# Nanobody substitutions against a bacterial CMP/dCMP deaminase

The target was a bacterial zinc-binding CMP/dCMP deaminase.

Target sequence: MEPTMTNEDLELIETARSLIKKRFVEGRHHIAAALRTKSGKVFSGVHVEVYVGRITICGEAVAIGAAATAGDTDIETIVTVDETGRIVSPCGMCREMIADYSPDAQVIILKDKQPHTIKIAELLPFQYEQ

Starting nanobody (the binder, numbered sequentially along its chain): EVQLLESGGGEVQPGGSLRLSCAASGFEIRLYTMSWYRQAPGKQREWVSTIKLVGRTSYAESVKGRFTISRDNAKNTLYLQMSSLRAEDTAVYYCAAGVAYPDDDTDDVGPFVDYWGQGTLVTVKP

Computed backbone of the complex, before any changes:
């Protein structure tokens, strides 16, 4: 039984959407992420596109960086949206980053064009271990 | 399968009222940005109203104060209460759902809509 999206999850989506609507810059910022920690605090960030593409920073990484700066990195739920407000899945690097900070985190994704929560561990089957 | 079915259209005298309904199946409307659009004969489709995920609403300037968008998440149904109707409100009204948000002041939000209804005709008599 998949859990029903809570009002807090819907507000988190709207937070990310509001951020990217406000901060969109073609070629620079077209992805935003928002996360809610287990303490109830919300952190968010826009992706940072740079000319040297390999050092482009994902919106999830910016949001986690803000959470880390505040000393509150125990992620409950995270969501990422593109410049149209459409929910997108985190890239593989951001999946690793989310899992490393919060192995029990929930991620809001689209499945069959419907918003859906999933545990980060399900997005990293057979995750690399050292 | 996804379906949006509009109803409640018909003929009405100027100054009258109608309530449009849009019954959704195959998805939960609470998880989508829900909108009404309309298209008058010979004109481009235009945005009328939007209700966002946590209930915030917005309206086209031409309908502010006269139309009210609402939804009943338990019945999975979107509504448009129209009052003080005018001849210029004559159009086919479309229910729309998207996981992206529409531009509140544009006449072209089609790329942001995932599902469209078939429409219901509203005619305001002279």
């Amino acid at each position: 039984m998949e859990p029903t999206m809570t009002n807090e999850d819907l507000e988190l989506i709207e937070t990310a959407r509001s951020l990217i609507k406000k901060r969109f810059v073609e070629g620079r910022h077209h992805i935003a992420a928002a996360l809610r920690t287990k303490s109830g605090k919300v952190f968010s960030g826009v992706h940072v596109e740079v000319y040297v593409g390999r050092i482009t920073i994902c919106g999830e990484a910016v949001a986690i960086g803000a959470a880390a700066t505040a000393g509150d990195t125990d992620i409950e739920t995270i969501v990422t949206v593109d410049e149209t407000g459409r929910i997108v899945s985190p890239c593989g690097m951001c999946r690793e980053m989310i899992a490393d900070y919060s192995p029990d985190a929930q991620v809001i994704i689209l499945k069959d064009k419907q918003p859906h929560t999933i545990k980060i561990a399900e997005l990293l089957p057979f995750q690399y271990e050292q | 399968e996804v379906q949006l079915l509009e109803s409640g259209g018909g003929e009405v005298q100027p100054g009258g009222s109608l309530r449009l309904s849009c019954a959704a199946s195959g998805f939960e409307i609470r998880l989508y940005t829900m909108s009404w659009y309309r298209q008058a004969p010979g004109k481009q489709r235009e945005w009328v109203s939007t209700i966002k995920l946590v209930g915030r609403t917005s309206y086209a300037e031409s309908v502010k104060g006269r139309f009210t968008i609402s939804r009943d998440n338990a019945k999975n149904t979107l509504y448009l209460q129209m009052s003080s109707l005018r001849a210029e409100d004559t159009a086919v009204y479309y229910c729309a759902a998207g996981v992206a948000y529409p531009d509140d002041d544009t006449d072209d939000v089609g790329p942001f809509v995932d599902y469209w209804g078939q429409g219901t005709l509203v005619t305001v008599k002279p």

All structures and binding outcomes here were computed predictions, and none was measured experimentally.

## 1. V99→K + Y101→R

V99→K + Y101→R, both in CDR3, ranked worse than the starting sequence. Binder V99 had rested against target R86, L110 and P115, and Y101 against target R17, whereas the variant could not be placed reliably. Adding positive charges near two target arginines may have caused repulsion.

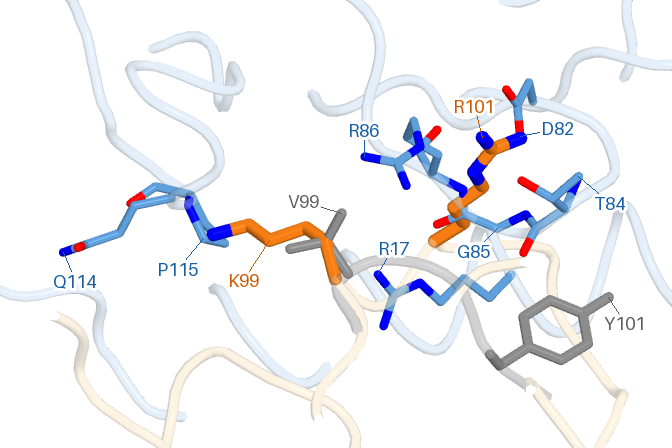
V99→K + Y101→R overlaid on the parent pose, with old side chains gray, new ones orange and target residues blue, including R17, T84 and R86. Dashes in these pictures mark polar contacts in a single prediction; the text follows the consensus of the predictions, so the two can differ.

## 2. R30→L

R30→L in CDR1 was predicted to destabilize the complex. The arginine had hydrogen-bonded to the backbone of target M5, which a leucine side chain cannot do. Losing that anchor may explain why no dependable binding mode emerged.

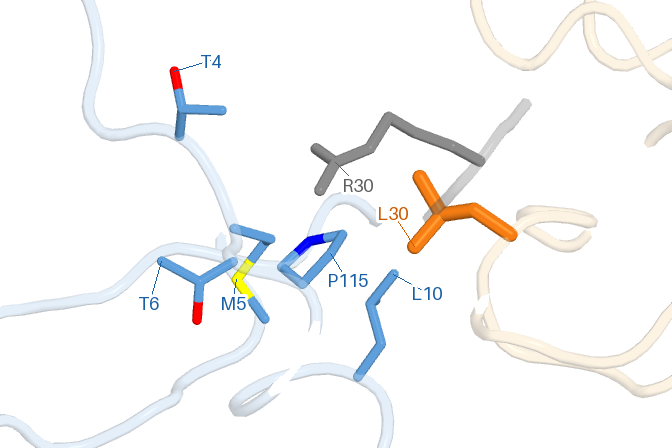
R30→L beside target T4, M5 and L10.

## 3. S58→E

S58→E in CDR2 was predicted to be neutral and was not kept. Neither serine nor glutamate made a lasting contact with the target, so the new charge probably had little to act on.

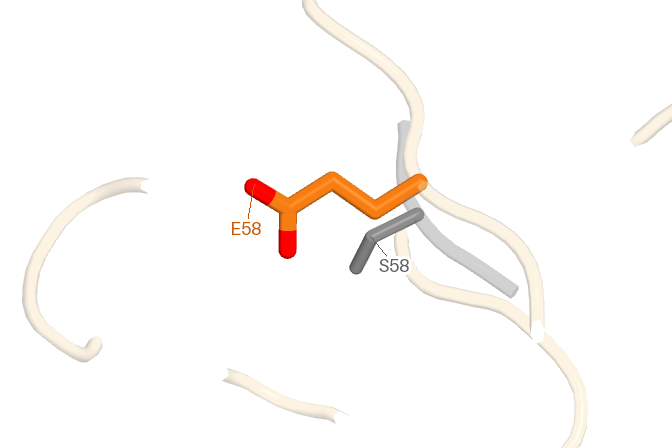
S58→E, with no target residue near enough to be drawn.

## 4. T33→V + G98→D

The variant T33→V + G98→D was predicted to bind more weakly. In the parent sequence, CDR1 residue T33 had only grazed target R17, and CDR3 residue G98 had no persistent partner. Those sparse contacts did not explain why the variant lacked a reliable pose.

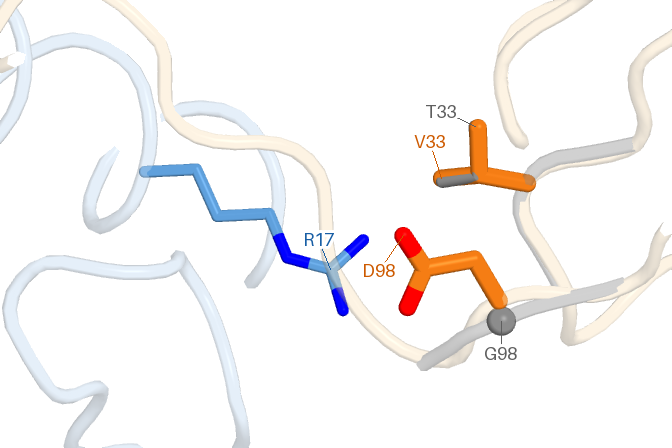
T33→V + G98→D overlaid on the parent pose near target R17.

## 5. Y101→F + F112→R

Y101→F + F112→R was predicted to be deleterious. Binder Y101 had lain against target R17 and shared a backbone hydrogen bond with target T84, which binder F112 also touched. The variant's placement was uncertain. The missing hydroxyl or a new positive charge near the target's T84–R86 loop could have been responsible.

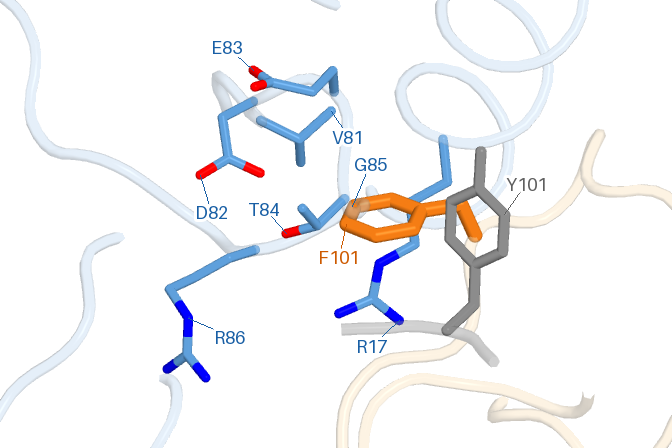
Y101→F overlaid on the parent pose, with target R17, T84, G85 and R86.

## 6. R30→S + Y32→R

R30→S + Y32→R in CDR1 ranked worse. Binder R30 and Y32 had hydrogen-bonded to the backbones of target M5 and K113, respectively, and no convincing pose was found without them. Serine may have been too short to reach M5, and arginine may have been unwelcome beside K113.

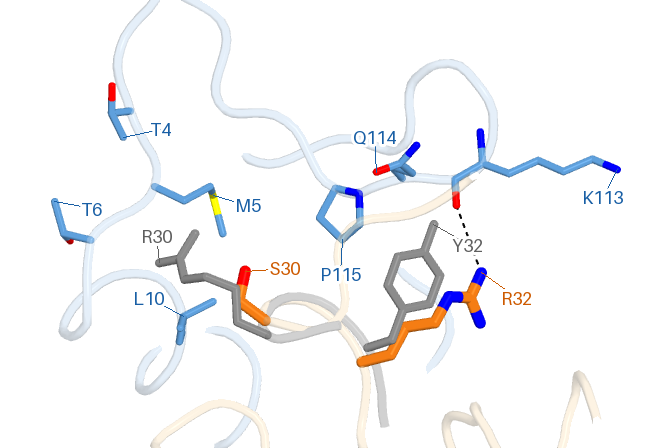
R30→S + Y32→R with target M5, K113, Q114 and P115.

## 7. Y32→L + F112→Y

Y32→L + F112→Y was predicted to bind more tightly and became the parent sequence. Binder L32 gave up the tyrosine's hydrogen bond and only brushed target K113–P115, while Y112 kept the packing against target T84.

Elsewhere, binder F27 replaced L31 against target Q114, V99 reached target K113, and Y101 exchanged its backbone bond with target T84 for a bond to the backbone of target R17. The benefit may have come from this resettling of the loops, and neither substitution could be credited alone.

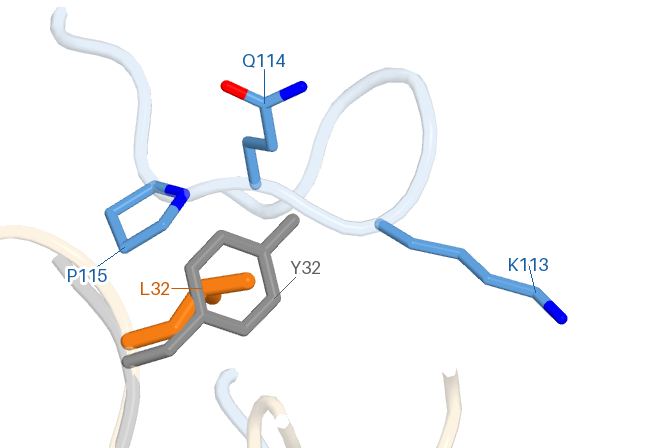
Y32→L beside target K113, Q114 and P115.

## 8. V54→H

V54→H in CDR2 was predicted to be strongly deleterious. Valine had sat against L10 and E11 of a target helix, with its backbone bonded to target E14. The histidine variant had no trustworthy pose, suggesting that a larger, more polar ring fitted this patch poorly.

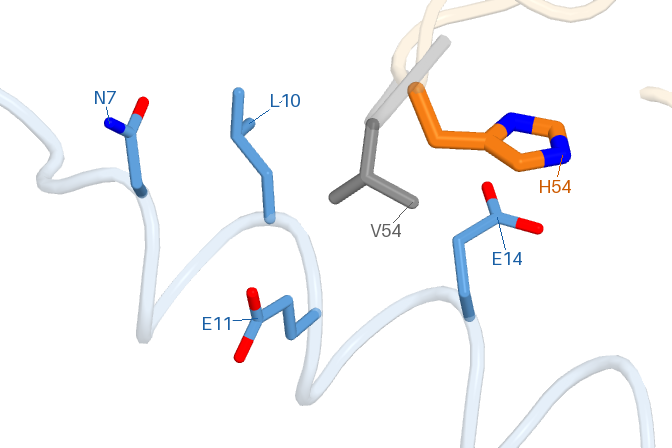
V54→H among target N7, L10, E11 and E14.

## 9. L32→Y + A100→F

L32→Y + A100→F ranked far worse than the parent sequence. Binder L32 had lightly touched target K113–P115 and A100 had nestled against target T84, but the variant could not be positioned with confidence. Tyrosine 32 had been accommodated in the starting design, so crowding by phenylalanine was plausible, though it was not tested alone.

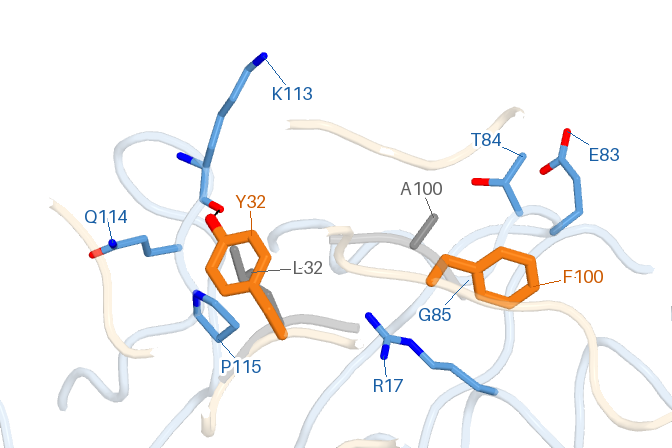
L32→Y + A100→F with target R17, T84 and K113–P115.

## 10. G26→L + K52→R

Weaker binding was predicted for G26→L + K52→R. Binder L26 gained a hydrogen bond from its backbone to target Q114, while R52, like the lysine, only skimmed target E14. Binder L53 lost its backbone bond to E14, and Y101 switched its bond from target R17 back to T84. These exchanges did not clearly explain the decline.

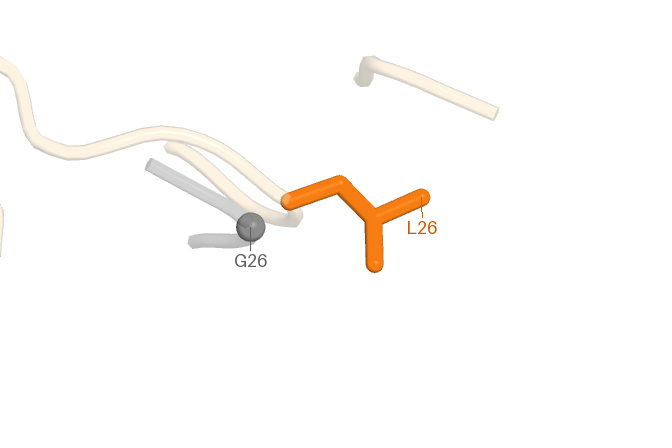
G26→L, with no target residue within drawing range.

## 11. Y101→R + D103→E

Y101→R + D103→E was predicted to destabilize the complex. Binder Y101 had packed against target R17, K21 and G85, whereas arginine made only glancing contacts. The salt bridge from binder D103 to target K21 vanished even though glutamate kept the charge, and binder F27 and V99 also lost packing. Repulsion from the basic patch and the longer acid's geometry may both have contributed.

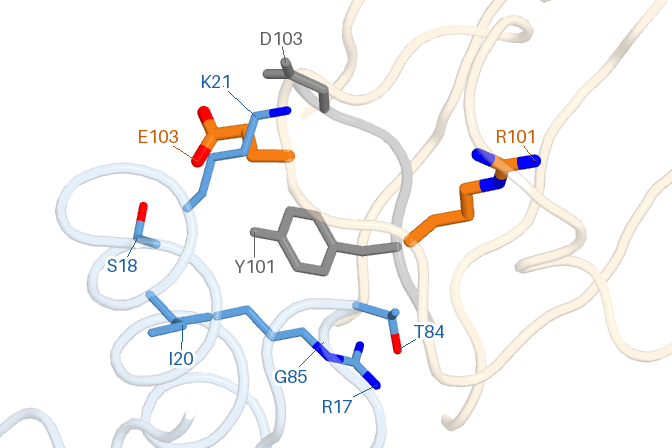
Y101→R + D103→E near target R17, S18, K21 and T84.

## 12. D105→W + D114→Y

The CDR3 pair D105→W + D114→Y ranked worse. Position 105 had no stable target contact before or after. Binder D114 had formed salt bridges with target R86 and K113, while tyrosine retained only packing against K113, and binder V99 and A100 lost contacts too. The missing charge pairing was a likely contributor, although the substitutions were not separated.

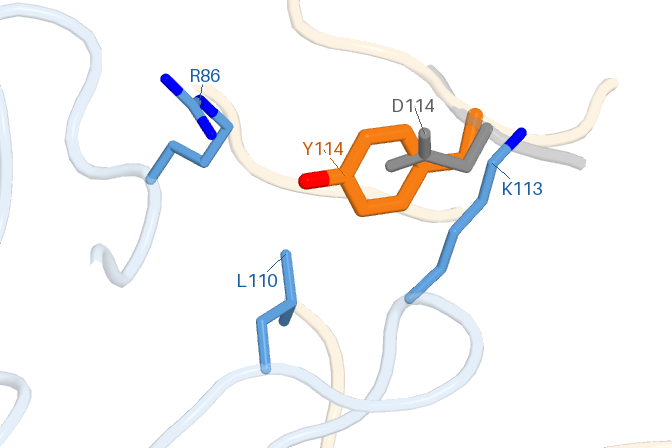
D114→Y with target R86, L110 and K113.

## 13. K52→R + V99→A

K52→R + V99→A was predicted to stabilize the complex, and both substitutions were carried forward. Binder R52 now lay against target E14, which lysine had scarcely reached. The smaller A99 let go of target R86 and K113 but kept its contact with L110 and its backbone bond to R17.

Binder Y115 gained a bond to the backbone of target D112, Y101 regained its bond with target T84 while losing its R17 bond and G85 packing, and L53 lost its bond to target E14. Alanine may have let CDR3 settle differently. K52→R had also appeared in the lower-ranked variant 10, so its own contribution remained unclear.

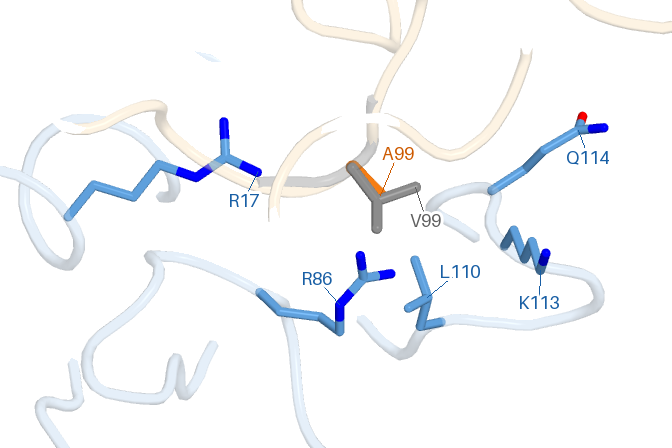
V99→A among target R17, R86, L110 and K113.

## 14. F27→H + L53→V

F27→H + L53→V was predicted to bind much more weakly. Binder F27 had leaned on target Q114, and L53 had spanned L10, I13 and E14 of the target helix. No reliable complex was obtained, perhaps because a more polar ring and a shorter side chain eroded two packing sites at once.

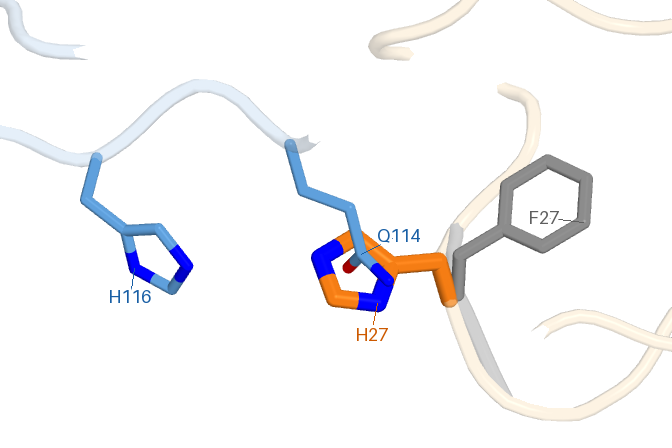
F27→H overlaid on the parent pose beside target Q114 and H116.

## 15. R30→M + P111→T

R30→M + P111→T was predicted to be deleterious. Binder M30 traded the hydrogen bond to target M5 for faint contacts with N7 and L10, and T111 lost the bond that proline's backbone had made to target R86. Either loss could have mattered, and the first was consistent with variants 2 and 6.

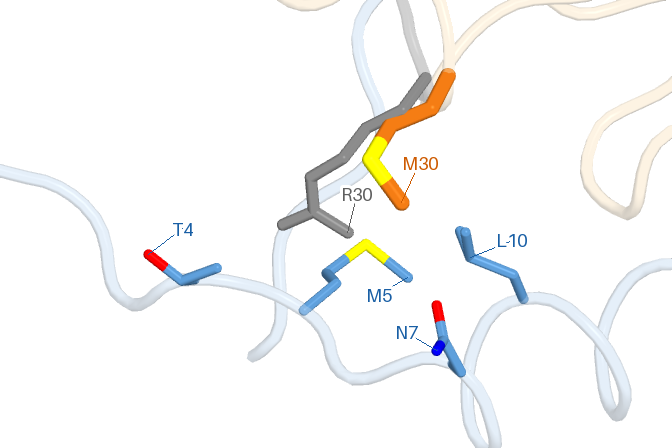
R30→M near target M5, N7 and L10.

## 16. Y101→D

Y101→D ranked better than the parent sequence and was kept. Aspartate preserved the packing against target R17 and the backbone bond with T84, and turned the contact with K21 into a salt bridge. That attraction apparently outweighed two new like-charge pairings, binder D101 near target E14 and binder R52 near target K21. A preference for negative charge here also fitted the poorer ranking of both variants containing R101.

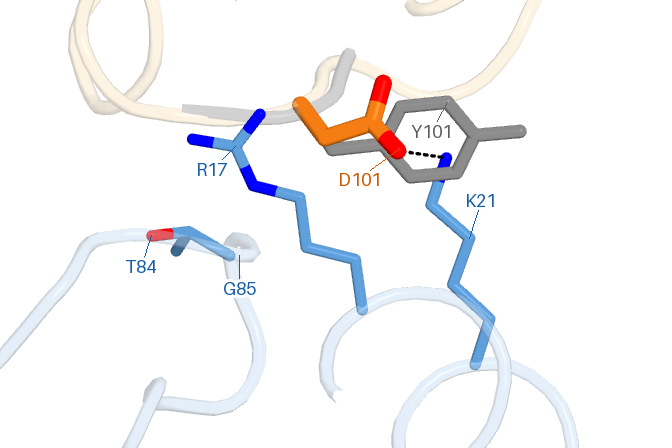
Y101→D with target R17, K21, T84 and G85.

## The resulting design and the target's preferences

Variant 16 was the best overall. It carried Y32→L + K52→R + V99→A + Y101→D + F112→Y and ranked far better than the start, with a confidently modelled interface.

Final sequence: EVQLLESGGGEVQPGGSLRLSCAASGFEIRLLTMSWYRQAPGKQREWVSTIRLVGRTSYAESVKGRFTISRDNAKNTLYLQMSSLRAEDTAVYYCAAGAADPDDDTDDVGPYVDYWGQGTLVTVKP

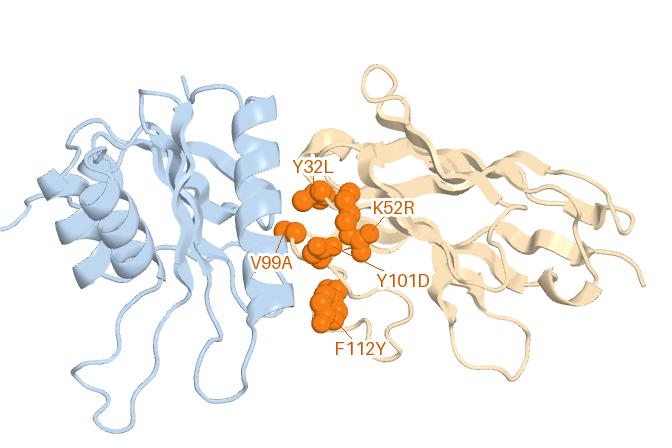
The whole final complex, with the target pale blue, the binder pale orange and side chains that differ from the start as orange spheres.

The predictions favored acidic CDR3 side chains facing the target's basic residues: binder D101 and D103 paired with target K21, and D114 with target R86. Small alanines at binder positions 99 and 100 fitted against target L110 and the T84–R86 loop, while the aromatic Y112 and Y115 met target T84 and K113. Of the retained substitutions, only Y101→D was tested alone.

On the target's L10–E14 helix, the favored binder residues were the aliphatic L53 and V54. In CDR1, they were R30 for its hydrogen bond to the target M5 backbone, with hydrophobic F27 and L31 against target Q114, M5 and P115.

The predictions argued against replacing binder R30 or putting histidine at 54. On the less direct evidence of paired substitutions, they also disfavored positive charge at 32, 99, 101 or 112, bulk at 100, reduced hydrophobic packing at 27 and 53, and loss of the aspartates at 103 and 114.